Our target is a DUF3173 family protein from Lactobacillus, and the sequence shown may be only one domain of it.

Target sequence: MKKEFVDYNDLRKLGFGENQARRIIRITKQTLVKAGYGFYNGRRVGLVPYTAVCKILALPDKEGDRNANN

Starting binder, a nanobody of 125 residues: EVQLVESGGGLVQPGGSLRLSCAASGVTSSNSAMGWFRQAPGKGREFVATHLRTSTIDRTNYADSVKGRFTISRDNAGNSVYLQMNSLRAEDTAVYYCLFLQLSLGGSFGIEEYWGQGTQVTVSS

Structure prediction before any mutation:
Amino acid sequence: MKKEFVDYNDLRKLGFGENQARRIIRITKQTLVKAGYGFYNGRRVGLVPYTAVCKILALPDKEGDRNANN
Amino acid sequence: EVQLVESGGGLVQPGGSLRLSCAASGVTSSNSAMGWFRQAPGKGREFVATHLRTSTIDRTNYADSVKGRFTISRDNAGNSVYLQMNSLRAEDTAVYYCLFLQLSLGGSFGIEEYWGQGTQVTVSS
């Protein structure tokens, strides 16, 4: 099954350290709040969209096809 | 069909070494993570080591309990991952599971998660 939302544990599975995984979640939530998604301002919100995390990590839009940018 | 096959487990004395291997088939190895988790009797699976590779990321990470003793590596094709385990301790006794995470980019975004069958590592006098 393909996960479209990710949490701290998913980031740990990807190999991010404890502090890194927490920071990625925090930054992703902050970015979503700034974009108008106030749901993510909750301290208990631990799931974030995979696509939002990809933007934070500067992953390409397609596999190996172009440089990362906005 | 994705399949992961672990090998290299066994019985070893404290201070000894083992090398685990995991071969993946049916995968696209670009934009993927491969790694190792372990499960001791009566406990949940715990993180050991992961190698993440994308077009912009190439990194490894280790659990604090294994840093300096274990080394993860991945072959050039990226379909096989290895765990060199040195200075083994009784606390390392567990079933070691290979993990493959496919990072889907573009179109249908998401993470696909695949696990191997496990290989037993026993560290005992």

How does the starting design sit? All three of its loops lean on the target. From CDR1, Ala33 packs on the target's Leu14. From CDR2, Leu52 and Arg59 meet the target's Phe16, while Thr54 and Ile57 rest on its Leu59. CDR3 does the most: Leu101 and Leu103 reach the target's Leu14, Phe109 and Ile111 cover its Tyr50, and Glu113 forms salt bridges with its Lys3 and Lys13. Poses and effects on binding alike are calculated, the effects from how a structure prediction model rates the interface; nothing here is measured.

Each variant is built on the template, the best-ranked design so far, and replaces it only if it ranks better. Every substitution is in the binder.

Gly110, in CDR3, has no side chain. What does a greasy, branched one do there, as in Gly110Leu?

Prediction: Gly110Leu ranks far worse than the template. Gly110 only lightly touches the target's Lys2, Lys3 and Tyr50, and with Leu110 the model finds no placement it trusts. Perhaps the added bulk does not fit.

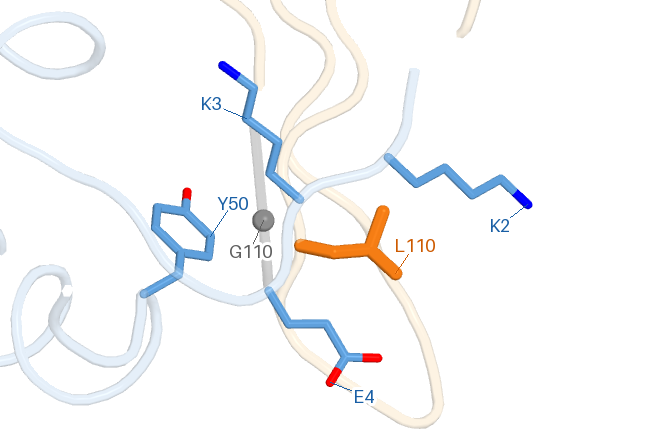
Close-up of Gly110Leu, with the old residue gray, the new one orange, and the target's Lys2, Lys3, Glu4 and Tyr50 blue. Here and below, any dashes link polar atoms that lie close in one sampled model; the discussion ignores those that don't recur across predictions.

Ser30 sits in CDR1. Does it matter if its small polar side chain is removed, as in Ser30Gly?

Prediction: the variant ranks about level with the template, which keeps Ser30. Neither residue holds a steady contact with the target, which probably explains the small effect. Ser104 in CDR3 does lose its packing on the target's Lys2, yet the ranking hardly moves.

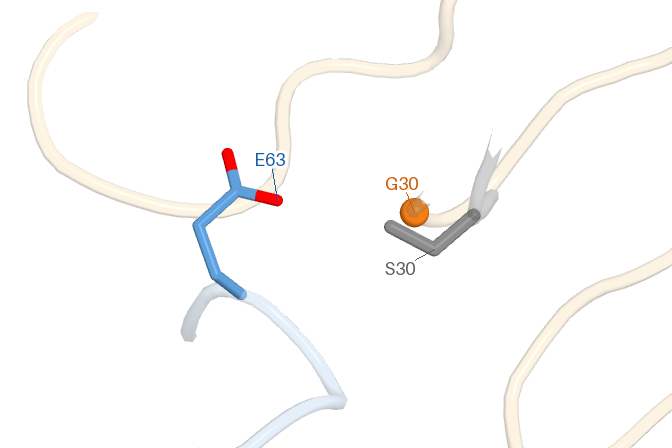
Close-up of Ser30Gly, with the target's Glu63 drawn.

Isoleucine and leucine are equally greasy but branch differently. What follows from Ile57Leu in CDR2?

Prediction: no real change in rank, so Ile57 stays. Both side chains pack on the target's Leu59, and their similar size and polarity likely make them interchangeable. Elsewhere, Phe109 gains contact with the target's Asp61, while Ala33 and Leu103 lose theirs with its Leu14.

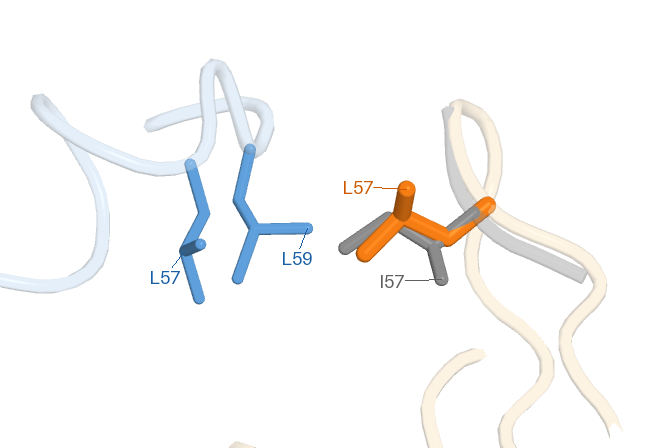
Close-up of Ile57Leu, with the target's Leu57 and Leu59 drawn.

Close by in CDR2 is Thr54. What if it becomes longer and greasier, through Thr54Met?

Prediction: Thr54Met is predicted to bind far worse. Thr54 packs on the target's Leu59; Met54 leaves the model without a dependable pose. The longer side chain may be too large for the space threonine occupies.

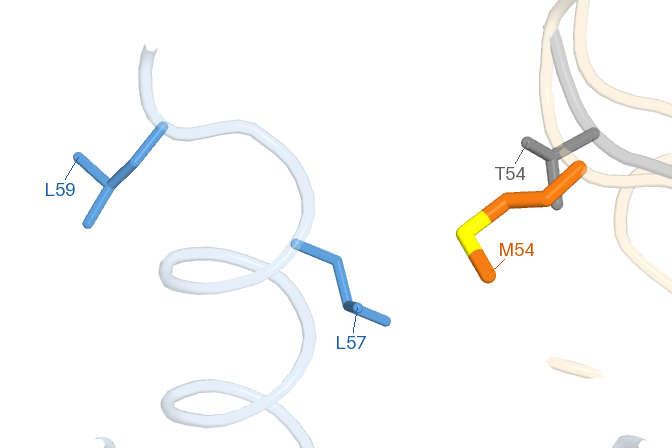
Close-up of Thr54Met, with the target's Leu57 and Leu59 drawn.

Back to CDR1: can a larger polar side chain at position 30 find something to hold, as in Ser30Asn?

Prediction: about the same rank as the template, and Ser30 remains. Ser30 has no steady partner; Asn30 merely grazes the target's Asn67 and Ala68. Such slight contact is probably too little to count.

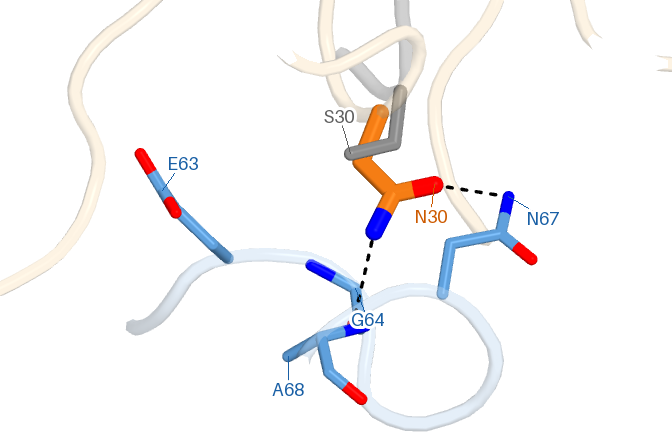
Close-up of Ser30Asn, with the target's Glu63, Gly64, Asn67 and Ala68 drawn.

Now two polar CDR3 residues turn greasy together, Gln102Leu and Ser104Leu. Does the interface welcome them?

Prediction: the pair ranks better, and both substitutions enter the template. Gln102 has no steady contact, and Leu102 just touches the target's Arg66. Ser104 packs on the target's Lys2; Leu104 does too, adds Asp65, and keeps the backbone hydrogen bond to Tyr50. Leu105 gains the target's Cys54, though Ser108 loses its backbone hydrogen bond to Lys2. More greasy surface may help, but the pair does not show which leucine matters.

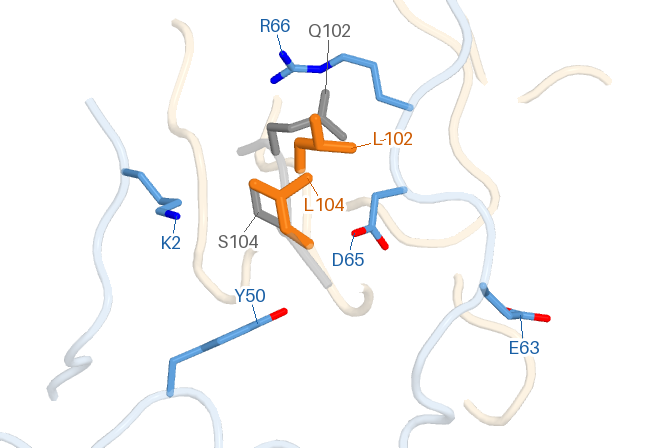
Close-up of Gln102Leu and Ser104Leu, with the target's Lys2, Tyr50, Glu63, Asp65 and Arg66 drawn.

What if CDR3 takes a negative charge at one point and a slightly smaller greasy residue at another, with Leu105Asp and Ile111Val?

Prediction: this variant ranks far worse. In the template, Leu105 packs on the target's Cys54 and Leu59 and pairs through its backbone with Lys62; Ile111 packs on Val6 and Tyr50 and pairs with the backbone of Lys3. The variant has no reliable pose. A charged aspartate likely suits that greasy patch poorly, but the two substitutions are not separated.

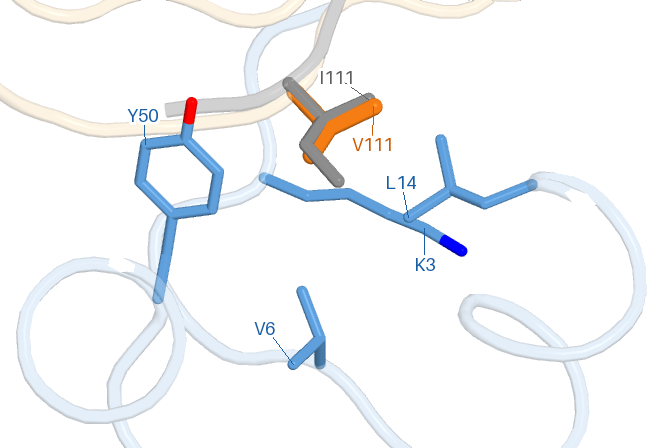
Close-up of Ile111Val, the variant laid onto the earlier design's pose, with the target's Lys3, Val6, Leu14 and Tyr50 drawn.

Consider three at once: Thr56Ile in CDR2, with Leu102Gln and Glu112Asp in CDR3. Where does the balance fall?

Prediction: the trio is predicted to bind worse. Thr56 lightly touches the target's Leu57, Ala58 and Leu59, whereas Ile56 packs on the last two. Leu102's light touch on the target's Arg66 goes. Glu112 packs on the target's Lys2 and forms a salt bridge with Arg66; Asp112 keeps the packing and hydrogen-bonds to the backbone of Lys2, but loses the salt bridge. That lost charge pairing may outweigh the gains, though three joint changes leave the cause open.

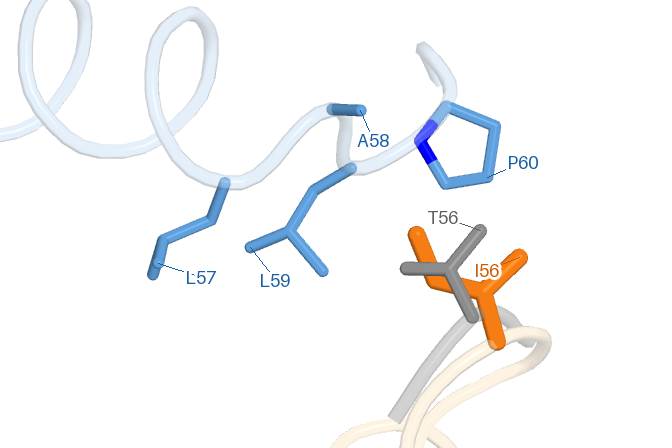
Close-up of Thr56Ile, with the target's Leu57, Ala58, Leu59 and Pro60 drawn.

How much depends on a greasy residue at position 102? Leu102Asn tests it alone.

Prediction: rank stays about the same, so the template keeps Leu102. The light touch on the target's Arg66 disappears, which suggests it adds little. Leu105 also loses its packing on the target's Cys54 and Leu59, and the contacts do not explain why that costs so little.

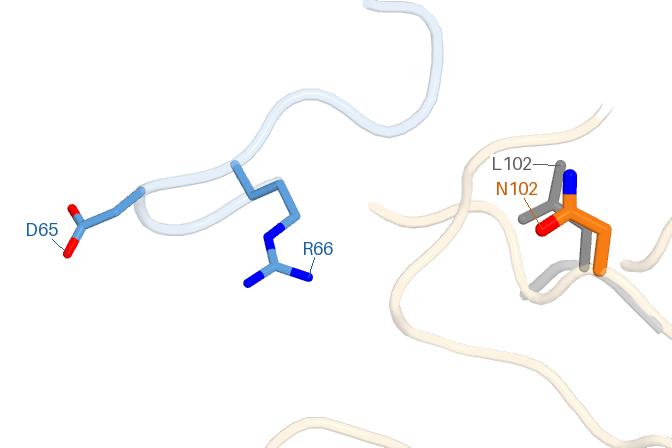
Close-up of Leu102Asn, with the target's Asp65 and Arg66 drawn.

Next, one substitution per loop: Asn31His in CDR1, Arg59Lys in CDR2 and Leu103Ile in CDR3. Are these gentle swaps tolerated?

Prediction: together they rank far worse. Asn31 brushes the target's Glu63, Arg59 packs on its Phe16 and hydrogen-bonds to its Gln20, and Leu103 packs on its Leu14. The variant gives no trustworthy pose. Lysine keeps arginine's charge and isoleucine keeps leucine's greasiness, so simple chemistry names no clear culprit.

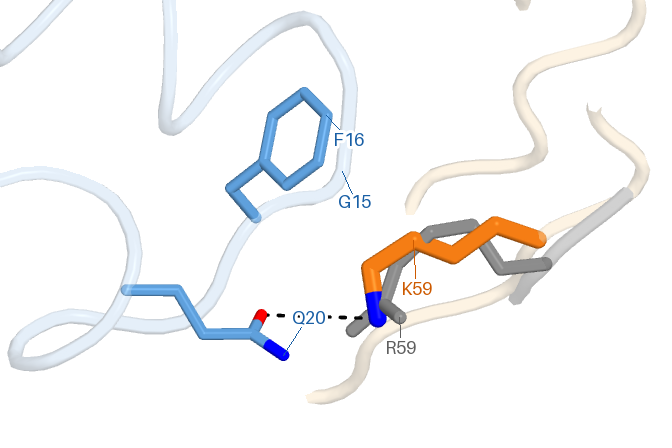
Close-up of Arg59Lys, with the target's Gly15, Phe16 and Gln20 drawn.

Can CDR3 move its aromatic residue? Leu105Phe brings one in, Phe109Pro takes one out, and Ser55Ala trims CDR2.

Prediction: the variant ranks better, and all three substitutions are carried forward. Ser55's light touch on the target's Pro60 and Glu63 is lost. Phe105 keeps Leu105's packing on the target's Cys54 and Leu59 and adds Pro60, but gives up the backbone pairing with Lys62. Pro109 still packs on Tyr50 and Thr51, as Phe109 does. Ser108 regains its backbone hydrogen bond to Lys2, while Ile111 loses Val6. Phenylalanine's broader surface at 105 may help, though the credit is shared.

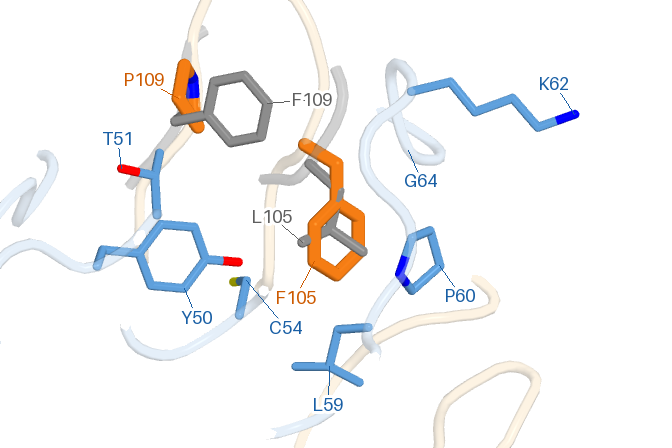
Close-up of Leu105Phe and Phe109Pro, with the target's Tyr50, Thr51, Cys54, Leu59, Pro60, Lys62 and Gly64 drawn.

Does the altered CDR3 accept a leucine at position 110, now alongside a negative charge, with Leu102Glu and Gly110Leu?

Prediction: worse than the template. Neither Leu102 nor Glu102 has a steady contact. Leu110 does pack on the target's Lys2 and Glu4, Phe105 gains packing on Lys62 and a backbone hydrogen bond to Glu63, and Glu113 pairs with the backbone of Met1. Against this, Ser108 loses both its hydrogen bonds to the target's Lys2. Those polar losses may weigh more than the gains, but the two substitutions are not separated.

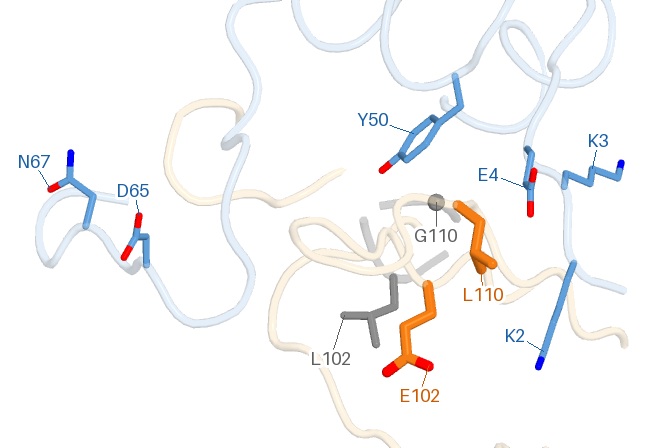
Close-up of Leu102Glu and Gly110Leu, with the target's Lys2, Lys3, Glu4, Tyr50, Asp65 and Asn67 drawn.

What of Thr56Pro in CDR2, joined by Leu102Phe and Leu103Ser in CDR3?

Prediction: this combination ranks far worse. Thr56 lightly touches the target's Ala58 and Leu59, Leu102 has no steady partner, and Leu103 lightly touches Leu14, Tyr50 and Leu59. With all three changed, the model settles on no clear pose. Small, polar Ser103 may suit those greasy neighbors less well, but nothing here isolates it.

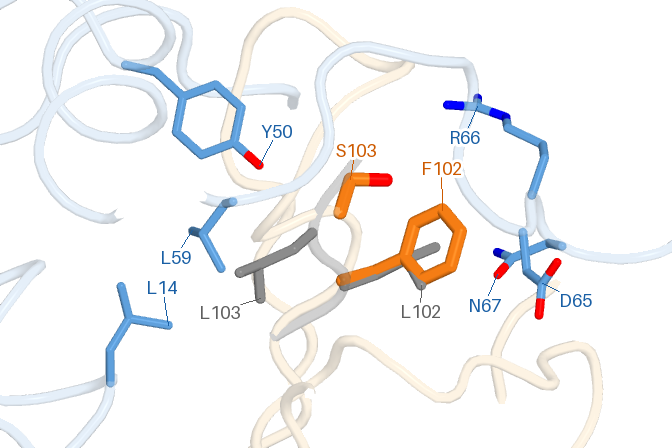
Close-up of Leu102Phe and Leu103Ser, the variant laid onto the earlier design's pose, with the target's Leu14, Tyr50, Leu59, Asp65, Arg66 and Asn67 drawn.

Another CDR3 glycine, Gly106, can be tested alone. What does an aromatic, polar side chain do in Gly106His?

Prediction: Gly106His ranks better and joins the template. Gly106 pairs through its backbone with the target's Lys62; His106 gives that up and packs on Asn70. In CDR2, Thr54 gains a hydrogen bond to the target's Asp61, and Ala55 gains a backbone hydrogen bond to Asp61 and packing on Lys62, while Ile57 loses Leu59. The new side chain contact and added polar contacts plausibly outweigh the losses.

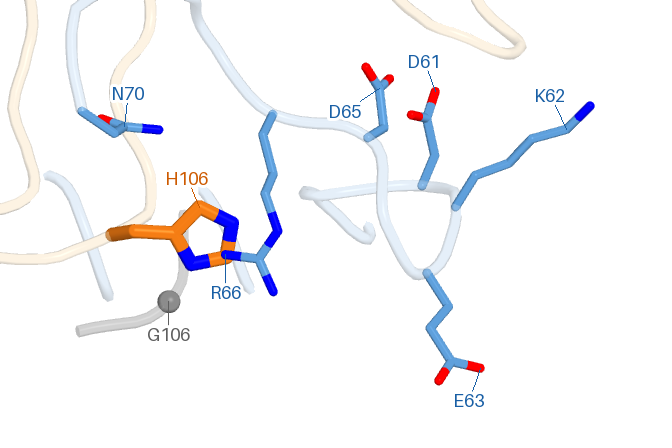
Close-up of Gly106His, with the target's Asp61, Lys62, Glu63, Asp65, Arg66 and Asn70 drawn.

Two CDR3 residues face the target's lysines. What if both become uncharged and polar, as Leu99Gln and Glu113Thr?

Prediction: far worse. Leu99 packs on the target's Lys13, which Gln99 only grazes. Glu113 holds salt bridges with Lys3 and Lys13, despite the like charge of Asp10 nearby; Thr113 has only a backbone pairing with Met1. Thr50, Ala55 and Leu103 each lose a contact as well. Losing a negative charge that faces two lysines is a likely cost, though Leu99Gln may share the blame.

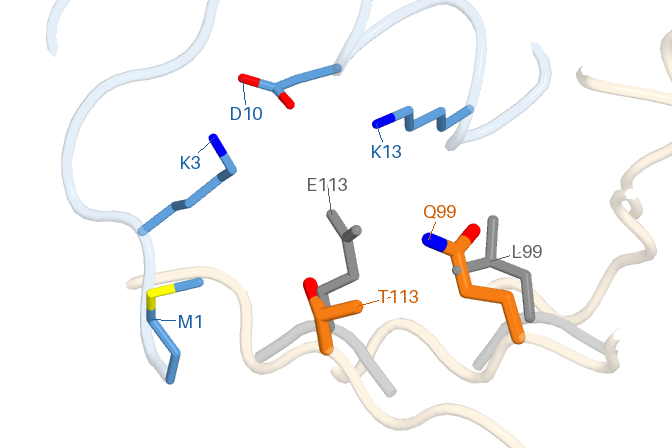
Close-up of Leu99Gln and Glu113Thr, with the target's Met1, Lys3, Asp10 and Lys13 drawn.

Suppose Ala33Leu enlarges a CDR1 residue while Glu112Ile and Tyr114Ser alter the end of CDR3. What then?

Prediction: the trio is predicted to bind far worse. In the template, Ala33 packs on the target's Leu14, Glu112 on its Lys2 and Tyr114 on its Met1; the variant offers no pose to rely on. Removing Glu112's negative charge beside a lysine may hurt, but any of the three could be responsible.

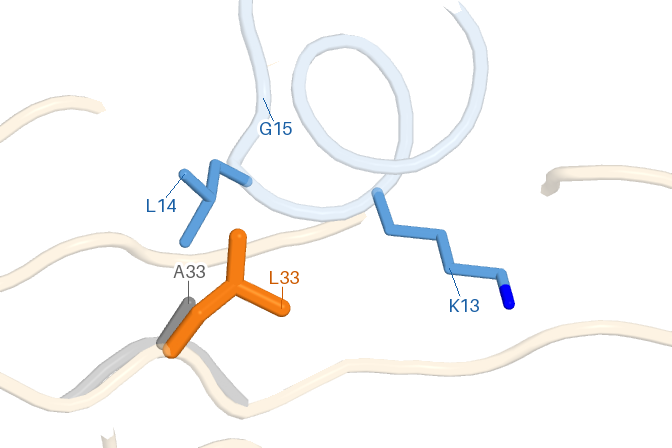
Close-up of Ala33Leu, the variant laid onto the earlier design's pose, with the target's Lys13, Leu14 and Gly15 drawn.

What do two new positive charges do, Thr54Arg in CDR2 and Ile111Arg in CDR3, alongside the milder Leu52Ile?

Prediction: the variant ranks far worse, again without a convincing pose. Leu52 packs on the target's Leu14 and Phe16. Thr54 packs on Leu59 and hydrogen-bonds to Asp61. Ile111 packs on Val6 and Tyr50 and pairs with the backbone of Lys3. A charged Arg111 probably matches that greasy contact badly, but its share of the effect is unknown.

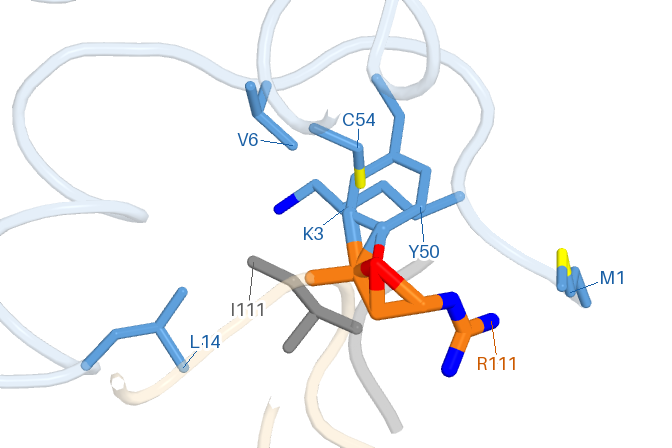
Close-up of Ile111Arg, with the target's Met1, Lys3, Val6, Leu14, Tyr50 and Cys54 drawn.

Finally, can more aromatic surface help, through Arg59Tyr in CDR2 and Leu101Phe in CDR3, with Thr50Ser beside them?

Prediction: it ranks far worse. Thr50 hydrogen-bonds to the backbone of the target's Lys13 and packs on Leu14 and Gly15; Ser50 keeps only a hydrogen bond, now to the backbone of Gly15. Tyr59 retains Arg59's hydrogen bond to Gln20 and adds packing on Gly15 and Phe16, and Phe101 adds Asp10 to Leu101's contacts with Lys13 and Leu14. But Thr54, Ala55 and Thr56 lose their hydrogen bonds to Asp61. Those losses may matter, yet the contacts do not fully explain so large a drop.

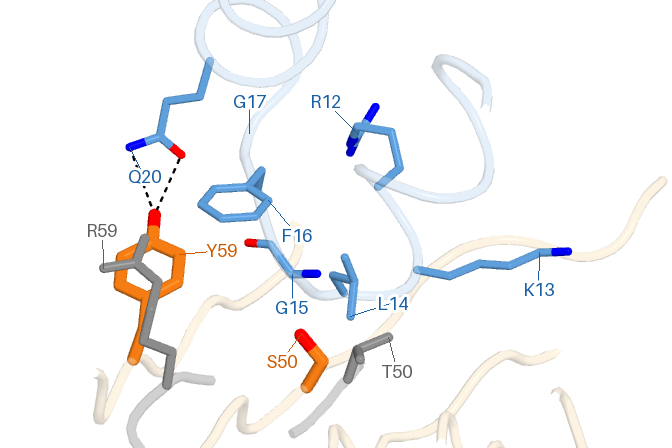
Close-up of Thr50Ser, Arg59Tyr and Leu101Phe, with the target's Arg12, Lys13, Leu14, Gly15, Phe16, Gly17 and Gln20 drawn.

The best design is therefore the template with Gly106His, which also carries Ser55Ala, Gln102Leu, Ser104Leu, Leu105Phe and Phe109Pro. It is predicted to bind far better than the starting design.

Final binder: EVQLVESGGGLVQPGGSLRLSCAASGVTSSNSAMGWFRQAPGKGREFVATHLRTATIDRTNYADSVKGRFTISRDNAGNSVYLQMNSLRAEDTAVYYCLFLLLLFHGSPGIEEYWGQGTQVTVSS

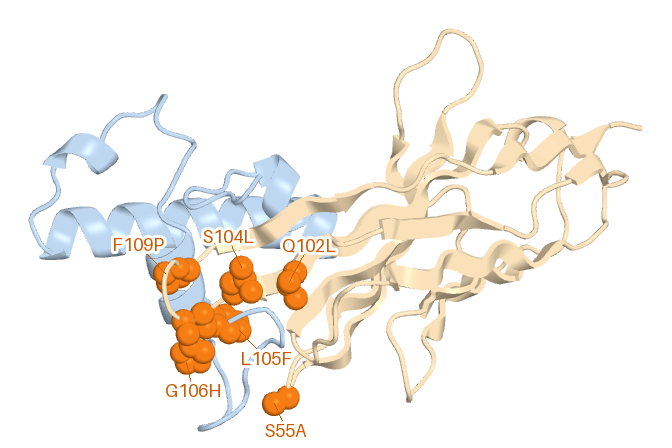
The whole final complex, with the target pale blue, the binder pale orange, and the side chains that differ from the start as orange spheres.

So what does this target want from a binder? The predictions favor greasy CDR3 side chains against its Leu14, Tyr50, Cys54 and Leu59: leucine at 101 and 103, phenylalanine at 105 and isoleucine at 111. They favor glutamate at 113, facing Lys3 and Lys13, and probably at 112, near Lys2. In CDR2 they favor keeping Thr50, Leu52, Thr54 and Arg59. Most of these preferences rest on joint substitutions, so they are leads, not proofs.

The firmest lessons come from single changes. Histidine at 106 is favored over glycine. Leucine at 110 is not, and neither is methionine at 54. Position 30 hardly matters among serine, glycine and asparagine, and leucine does as well as isoleucine at 57. Position 102 accepts asparagine as readily as leucine, which hints that Leu104 does more of the work in their shared gain.

What to avoid? The predictions speak against bulk at 110 and 54, and probably against charge in the greasy contacts at 105 and 111. They also warn that a new contact is no guarantee: several variants gain packing and still rank worse.